# Substitutions in a minibinder against an enoyl-CoA hydratase/isomerase family protein

The target was an enoyl-CoA hydratase/isomerase family protein from Sphingomonadales.

Target sequence: WRSANQAAINRVQYKLARLALPTLAYIEGDCIGGGCGLALACDLRVATSSARLGITPAKLGLVYPFHDVKLLTDLVGPGQAKRILFTGGLIDAQEAMRIGLIECIDDDPTSIIEALTAASPHSIREGKKFVRRVLDGQEEDDEATLRVFADAFVGPDFLEGTTAFVEKRRPQFGK

Starting binder sequence: DDEDLDEELPDIDDLDSDEEKAEAEERQIEMAIKLIKFLAKNSNFSGSNSVIIAQPGYYVVIKISNGKWTSKAGSTDSSR

This is the structural model for those sequences.
């Protein structure tokens, strides 16, 4: 039961990280235990100034699930991942931002939500896919990545973006 | 519900029409909500978290507290 449940959690985290739409985990207060896995699988993590994160399997004699170790290591690098896994302490928002566990501290997420909802959805989707390719080990362009880059210059979002700029108005993407 | 989590979603950028793209985007939001609900139900954490899923002009907030969740849509487009 525990192994089957953990396998399902891993599949869900994997799928969440590969959704087309951007996901933002907004962390208020404490994020301790298994709930950190949800935040790790989101695209972005923003925390309030009073937030704390706890990845504490060493304090309980547990082994952190391998997939969660992968997600953590991708964010903070192997050295900080080991420090967190070995010592099991709470990490405040300032430390989390310093080591890359969260992207920013903000007590009101309105401005980042507005930025995400105002940007080109095509650009966001393709950018997310490229970051995924990099995380999965791709180091160079291939024919597909070159085509995605070139095709954007004739796409509807580029047309709307440049038209809105010339017309001195906000672009309306996704029409 | 658990079997719905395995549904394969089309690549939005492979679709031909704006209507097909809009439908696929809605399915992405629905899938995201299902995945987040699953993680919230099967995680044991204290505190309050939200996951925001963003699209042009609007967003969905999923609030999670102690394994329970609610969802709410909001708008950033003045034309709505």
């Amino acid at each position: 039961w525990r192994s089957a449940n953990q396998a399902a959690i891993n599949r869900v985290q994997y799928k969440l990280a590969r959704l087309a739409l951007p996901t933002l985990a907004y962390i208020e207060g404490d994020c301790i235990g298994g709930g950190c896995g949800l935040a790790l699988a989101c695209d972005l993590r923003v925390a309030t100034s009073s937030a704390r994160l706890g990845i504490t399997p060493a304090k309980l004699g547990l082994v952190y699930p391998f997939h969660d170790v992968k997600l953590l290591t991708d964010l903070v690098g192997p050295g900080q991942a080991k420090r967190i896994l070995f010592t099991g302490g709470l990490i405040d928002a300032q430390e989390a931002m310093r080591i890359g566990l969260i992207e920013c501290i903000d007590d009101d997420p309105t401005s980042i939500i507005e930025a995400l909802t105002a940007a080109s959805p095509h650009s966001i989707r393709e950018g997310k896919k490229f970051v995924r390719r990099v995380l999965d080990g791709q180091e160079e362009d291939d024919e597909a990545t070159l085509r995605v880059f070139a095709d954007a210059f004739v796409g509807p979002d580029f047309l709307e973006g440049t038209t809105a700029f010339v017309e001195k108005r906000r672009p309306q993407f996704g029409k | 519900d658990d079997e719905d989590l395995d549904e394969e979603l089309p690549d939005i950028d492979d679709l031909d029409s704006d209507e097909e793209k809009a439908e696929a985007e809605e399915r992405q939001i629905e899938m995201a909500i299902k995945l987040i609900k699953f993680l919230a139900k099967n995680s044991n954490f204290s505190g309050s978290n939200s996951v925001i899923i963003a699209q042009p002009g609007y967003y969905v907030v999923i609030k999670i507290s102690n394994g329970k969740w609610t969802s709410k849509a909001g708008s950033t487009d003045s034309s709505r």

All structures and binding effects were computed, and none was tested by experiment.

## Trial 1

Changing binder aspartate 18 to glutamine, leucine 39 to phenylalanine and phenylalanine 45 to tyrosine left predicted binding about level. In the binder's first helix, Gln18 settled against target Lys175, and Phe39 kept the leucine's partners (target Val12, Gln13 and Leu38) while reaching Ile9, Gly34 and Gly37. Loop residue Tyr45 also touched target Gly34. Binder Ile36 and Phe38 lost hydrophobic contacts, however, perhaps offsetting the gains. The starting design remained the incumbent.

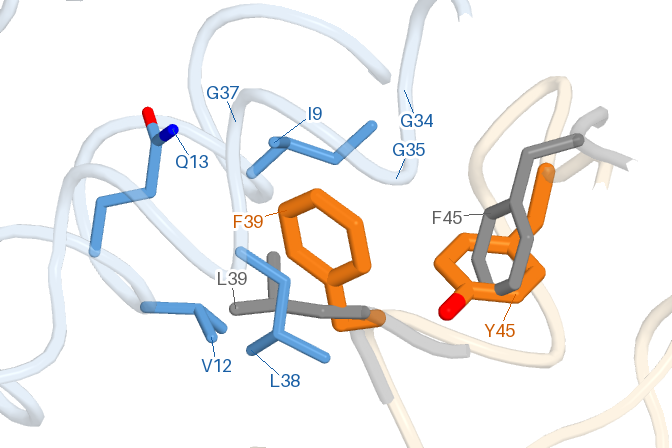
Leucine 39 to phenylalanine and phenylalanine 45 to tyrosine near target Val12, Gln13, Gly35 and Leu38, with old side chains gray, new ones orange and target residues blue. Only one of the repeated predictions is pictured each time, with dashes for its possible hydrogen bonds; the text goes by what most predictions agree on, which may be fewer bonds.

## Trial 2

Aspartate 13 to alanine, glutamate 25 to aspartate and threonine 76 to arginine were together predicted to impair binding, and were dropped. Alanine lost the loop aspartate's salt bridges to target Arg125 and Lys129 and its hydrogen bond to His122. In the binder's helix, Asp25 still paired with target Arg125. Binder Thr76, in a loop, had rested against target Glu114 and hydrogen-bonded to Thr117, whereas the long arginine found no lasting partner. Either loss could have mattered.

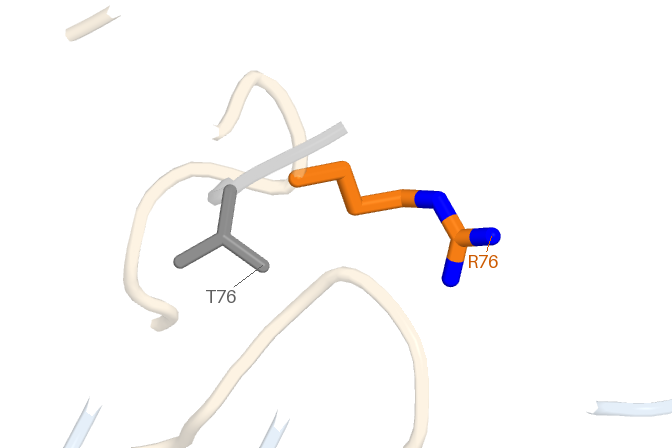
Threonine 76 to arginine, with the old binder overlaid on the new pose and no target residue near enough to draw.

## Trial 3

With leucine 5 to isoleucine, isoleucine 52 to leucine and isoleucine 53 to methionine, computed binding went down. Binder Ile52, in the first strand, had made backbone hydrogen bonds with target Leu24 while its side chain met Leu24 and Ile113. Leucine kept neither interaction, and the binder moved, also losing the pairing of its Ser50 with target Tyr26. In the loops, Met53 traded target Leu21 for Ile113, and Ile5 gained target Val12. Beta-branched residues favor strands, so removing adjacent isoleucines may have loosened the pairing. The incumbent stayed.

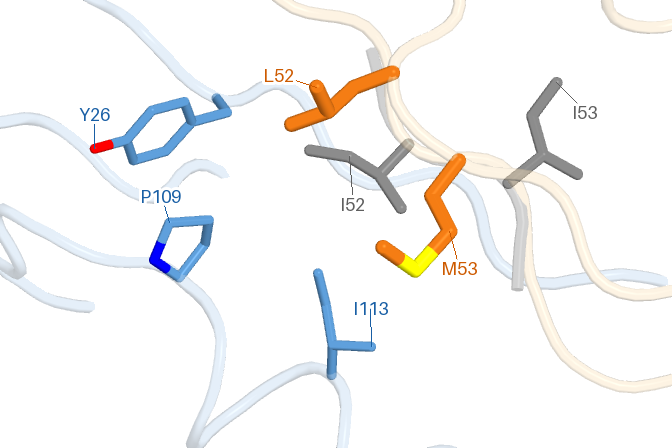
Isoleucine 52 to leucine and isoleucine 53 to methionine near target Tyr26, Pro109 and Ile113, with the old binder overlaid on the new pose.

## Trial 4

Alanine 54 to tryptophan and proline 56 to leucine, both in the loop after the binder's first strand, were expected to hurt and were not kept. Trp54 touched target Pro22 and Thr117 as well as Leu116, and Leu56 touched Gly174 as well as Pro121. Yet binder Gly57 lost its backbone hydrogen bond to target Thr117, suggesting that the added bulk displaced the loop.

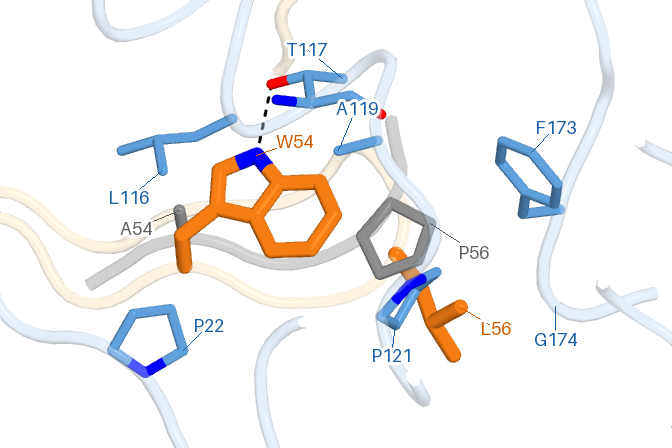
Alanine 54 to tryptophan and proline 56 to leucine beside target Pro22, Leu116, Thr117, Pro121 and Gly174.

## Trial 5

The pairing of leucine 39 to isoleucine with isoleucine 52 to glycine was predicted to diminish binding. Binder Ile39 preserved the leucine's contacts, while flexible Gly52, with no side chain to bury, came away from the target. Backbone bonds from binder Ala54 and Gly57 disappeared too, as did the salt bridge from binder Asp6 to target Arg11. The glycine was the likelier cause, and both substitutions were discarded.

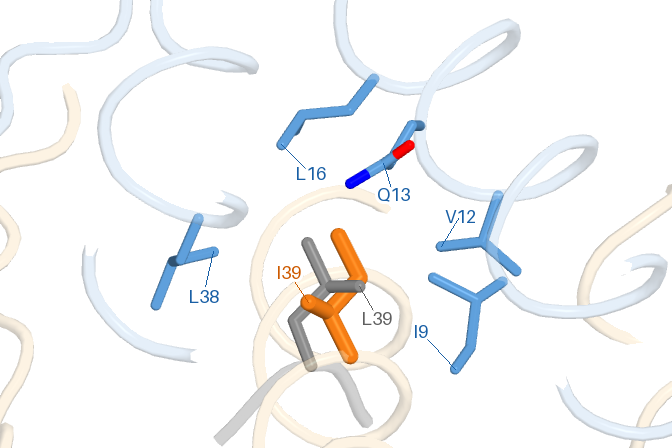
Leucine 39 to isoleucine among target Ile9, Val12, Gln13, Leu16 and Leu38.

## Trial 6

Computed binding fell sharply with leucine 5 to tryptophan, aspartate 13 to arginine and isoleucine 52 to glutamate. Trp5 spread over target Arg11, Val12 and Lys15, and Arg13 exchanged the aspartate's basic partners for target Glu126 and Asp151. Glu52 lost hold of the target, and the backbone bonds of binder Ala54 and Gly57 again vanished. A charge probably suited the hydrophobic site at target Leu24 and Ile113 poorly, although its effect was not isolated. None was retained.

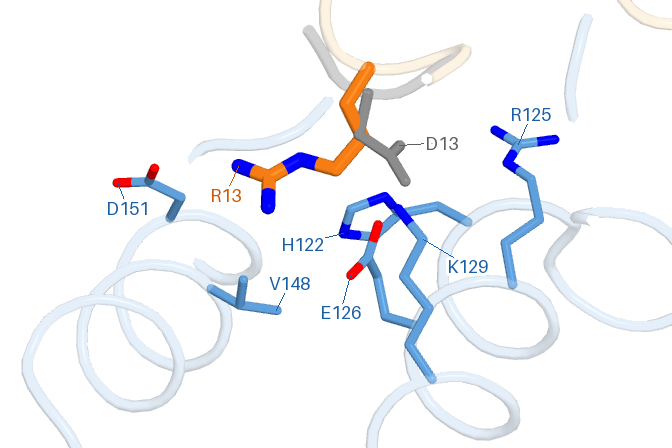
Aspartate 13 to arginine near target His122, Arg125, Glu126, Lys129 and Asp151.

## Trial 7

Aspartate 6 to glutamate, asparagine 49 to lysine and proline 56 to glutamine made little predicted difference. Binder Glu6 kept the loop's salt bridge to target Arg11. On the binder's strand, Lys49 lay against target Cys31 and Gly35, which asparagine had at most brushed, and binder Gln56 added target Phe173 to Pro121. These longer side chains seemed to be tolerated without benefit, and the incumbent stood.

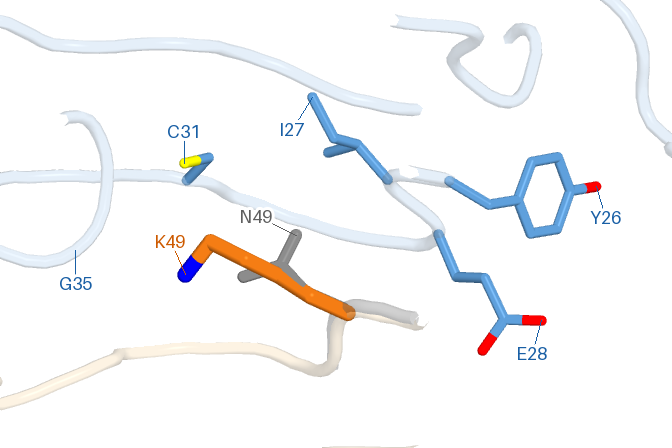
Asparagine 49 to lysine near target Tyr26, Ile27, Glu28, Cys31 and Gly35.

## Trial 8

Glutamate 8 to lysine, combined with isoleucine 53 to threonine, was predicted to impair binding and was set aside. Binder loop position 8 only grazed target Lys15 in either form, though lysine put like charges near each other. The smaller, more polar Thr53 gave up the hydrophobic contact with target Leu21, and binder Gly57 lost its bond to target Thr117. The two effects could not be separated.

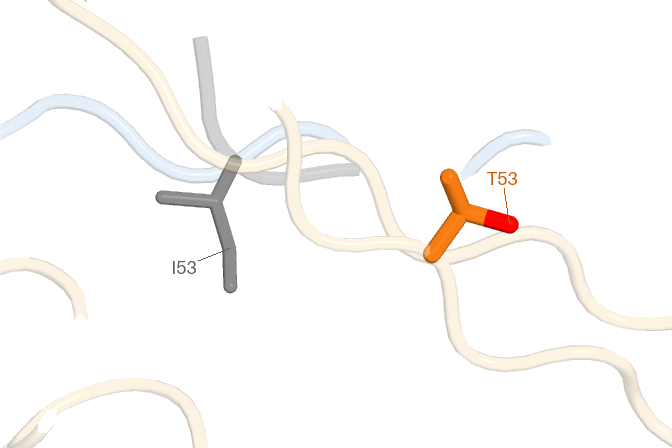
Isoleucine 53 to threonine, with the old binder overlaid on the new pose and no target residue within drawing range.

## Trial 9

Isoleucine 36 to glutamate and serine 50 to glycine were expected to hurt severely. The binder could no longer be placed reliably, so its new contacts were unknown. Its helix residue Ile36 had sat against target Leu16 and Leu38, where a carboxylate would be costly to bury. Its Ser50 had paired with the backbone of target Tyr26, and glycine tends to destabilize strands. Both were rejected.

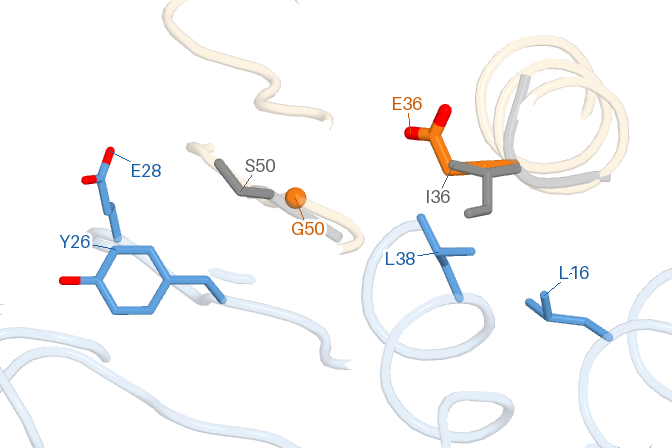
Serine 50 to glycine and isoleucine 36 to glutamate, with target Leu16, Tyr26, Glu28 and Leu38.

## Trial 10

Glutamate 25 to leucine, isoleucine 29 to threonine and serine 50 to tyrosine were predicted to improve binding, and this design became the incumbent. Binder Tyr50 kept the backbone pairing with target Tyr26, laid its ring against Tyr26 and Glu28, and hydrogen-bonded to Glu28. In the binder's helix, Leu25 gave up the salt bridge to target Arg125 and joined binder Lys21 and Ala22 against target Lys175, while Thr29 drew back from target Leu21. The tyrosine plausibly reinforced the strand, but was never tested alone.

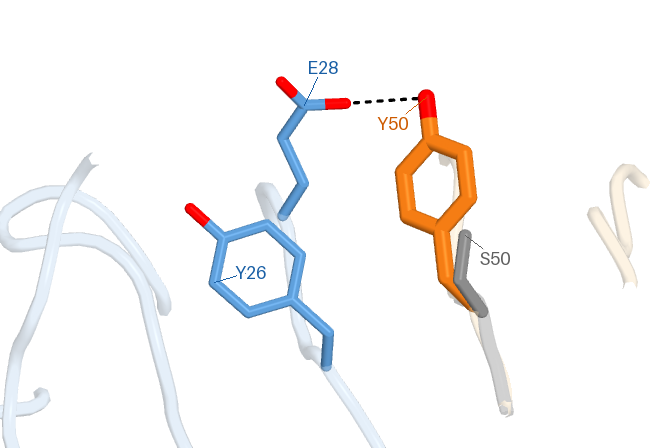
Serine 50 to tyrosine beside target Tyr26 and Glu28.

## Trial 11

Computed binding held steady with serine 46 to glutamate and glutamine 55 to asparagine, both in binder loops. Glu46 brought its charge close to target Asp30, which serine had only skimmed, while Asn55 sat more firmly against target Leu21. These effects may have been minor or may have cancelled. The incumbent was unchanged.

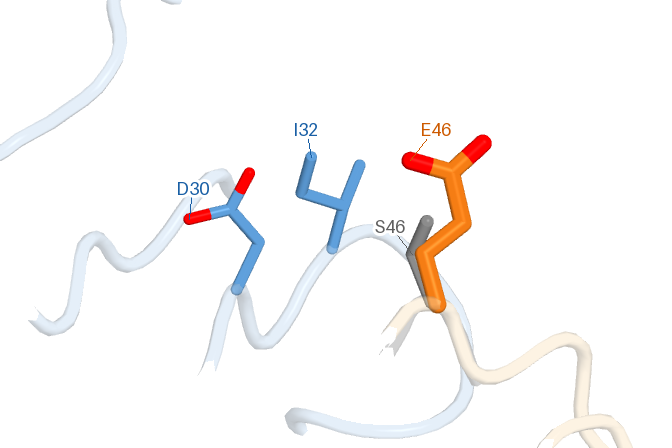
Serine 46 to glutamate near target Asp30 and Ile32.

## Trial 12

Leucine 5 to isoleucine, serine 46 to glutamate and proline 56 to aspartate were predicted to diminish binding, and were not adopted. Binder Ile5 met target Val12 and hydrogen-bonded through the backbone to Lys15, while Glu46 hardly reached target Asp30. Binder Asp56 lay against target Pro121 as proline had. The contacts offered no clear explanation.

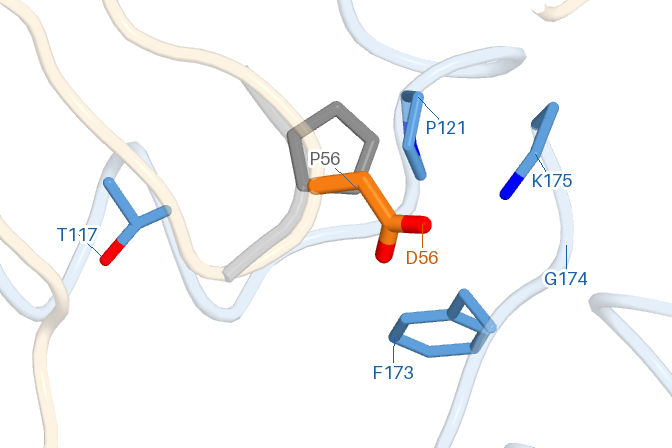
Proline 56 to aspartate near target Thr117, Pro121, Phe173, Gly174 and Lys175.

## Trial 13

Three loop substitutions, asparagine 44 to valine, serine 46 to phenylalanine and alanine 54 to valine, sent computed binding down. Binder Val44 stayed peripheral, Phe46 gained target Ile32, and Val54 added contacts with target Pro22 and Thr117 while keeping its backbone bond. The contacts did not account for the decline, although both trials that enlarged Ala54 fared worse. The incumbent was kept.

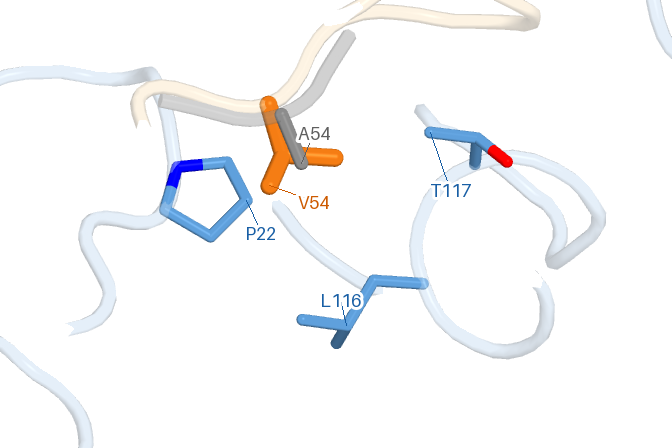
Alanine 54 to valine beside target Pro22, Leu116 and Thr117.

## Trial 14

Leucine 5 to isoleucine and serine 46 to glutamate were expected neither to help nor to hurt, leaving the incumbent in place. Binder Ile5 again met target Val12, and Glu46 formed a backbone hydrogen bond with target Ile32. This design differed from that of trial 12 only in keeping Pro56, which implicated Asp56 in the earlier decline. Since glutamine had been tolerated there in trial 7, the negative charge may have mattered more than losing the proline ring.

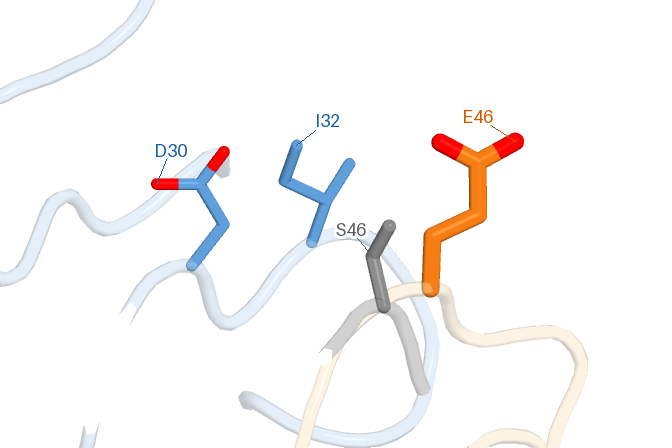
Serine 46 to glutamate alongside target Asp30 and Ile32.

## Trial 15

Aspartate 6 to glutamate, glutamate 8 to arginine and tyrosine 59 to arginine were predicted to impair binding. Binder Glu6 kept its salt bridge to target Arg11, and Arg8 remained at the fringe of target Lys15. In the binder's second strand, Arg59 still touched target Ile113, but set a charged group where an aromatic ring had been. Binder Gln28 and Thr76 lost contact with target Ala20 and Glu114, respectively. Either arginine might have been responsible, and nothing was carried forward.

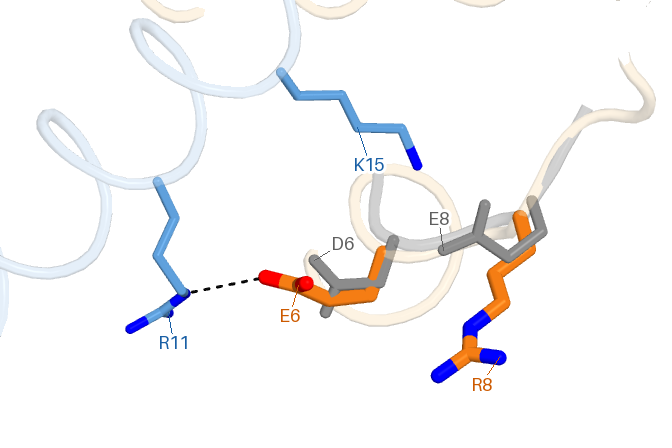
Aspartate 6 to glutamate and glutamate 8 to arginine near target Arg11 and Lys15.

## Trial 16

Asparagine 49 to alanine and isoleucine 53 to threonine were predicted to boost binding, giving a new incumbent. Binder Ala49 only brushed target Leu24 and Ala25, and Thr53 loosened the contact with target Leu21. The larger change was that the binder's strand slid two residues along the target's. Tyr50 now paired with target Leu24, and Ile52 with Pro22. Binder Phe45 gained target Ala25 and Ile27, and Leu25 met target Arg125, while binder residues 11 to 13 lost contacts.

Thr53 had accompanied a decline in trial 8, so its effect may have depended on its neighbors. The new alignment probably mattered more than either side chain's own contacts.

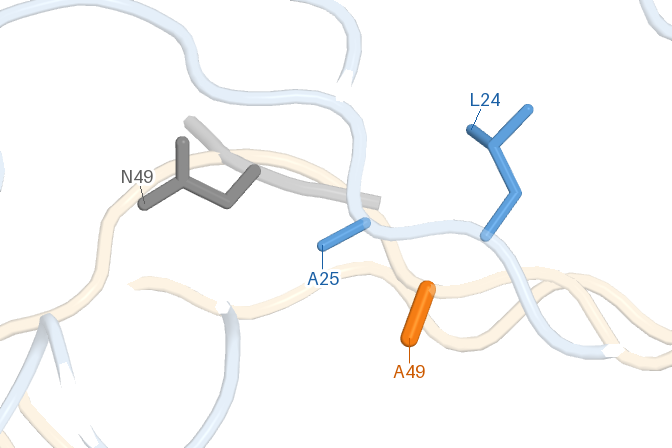
Asparagine 49 to alanine near target Leu24 and Ala25, with the old binder overlaid on the new pose.

## Trial 17

With glycine 47 to histidine, isoleucine 52 to tyrosine and tyrosine 58 to histidine, computed binding dropped steeply. The binder moved again. Its loop residue His47 reached target Asp30, Cys31 and Ile32, and His58, in the second strand, met target Pro121. Tyr52, however, touched target Ile113 in place of Pro22, Leu116 and Thr117, and lost its backbone pairing. Binder Phe45 left target Ala25, Ile27 and Leu38. The new contacts apparently could not replace these anchors, and the incumbent stayed.

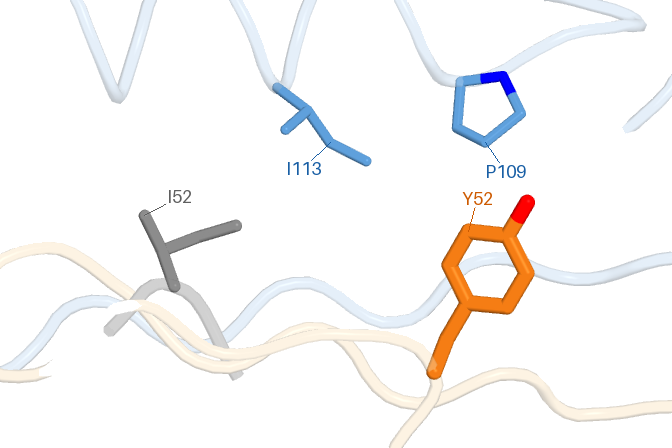
Isoleucine 52 to tyrosine near target Pro109 and Ile113, with the old binder overlaid on the new pose.

## Trial 18

Serine 46 to glutamate and glutamine 55 to asparagine, repeated on the newer incumbent, left predicted binding essentially unchanged. Binder Glu46 extended the serine's backbone bonding from target Glu28 to Gly29 and Asp30, while position 55 stayed clear of the target. Binder Asn42 and Pro56 lost contact with target Ile9 and Phe173, respectively, possibly balancing the gain. The pair was not kept.

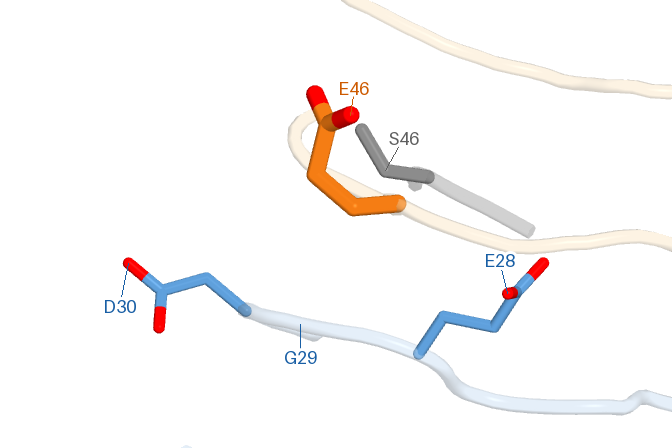
Serine 46 to glutamate beside target Glu28, Gly29 and Asp30.

## The overall best design and what the target wants

The best design came from trial 16 and carried Leu25, Thr29, Ala49, Tyr50 and Thr53. It was predicted to bind far better than the start, with a confidently modeled interface.

Final binder sequence: DDEDLDEELPDIDDLDSDEEKAEALERQTEMAIKLIKFLAKNSNFSGSAYVITAQPGYYVVIKISNGKWTSKAGSTDSSR

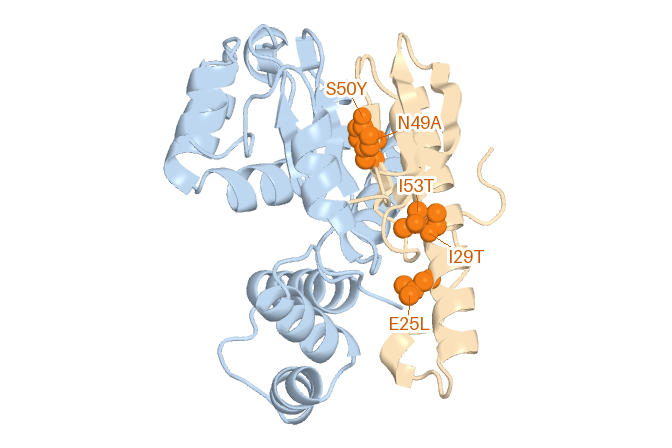
The final complex, with the target pale blue, the binder pale orange and side chains that differ from the start as orange spheres.

The predictions favored a hydrophobic helix face, with binder Met31, Leu35, Ile36, Phe38 and Leu39 covering the target helix from Ala8 to Leu19 and nearby Leu38. Beside it, they favored backbone pairing of binder positions 46, 48, 50 and 52 with target Glu28, Tyr26, Leu24 and Pro22. The preferred side chains there were aromatic at 45 and 50, small at 49, and isoleucine at 52, where every design with a replacement fared worse. Binder Gly57, Tyr59 and Thr76 held the target helix around Ile113 and Thr117, and acidic residues at 6 and 13 met target Arg11 and Lys129.

The predictions argued against aspartate at binder position 56. Less certainly, since these substitutions came in groups, they disfavored charge at 36 or 52, glycine in the pairing strand, bulk at 54, and basic residues at 8, 59 or 76. Extra contacts were not expected to help when they came at the cost of the backbone pairing.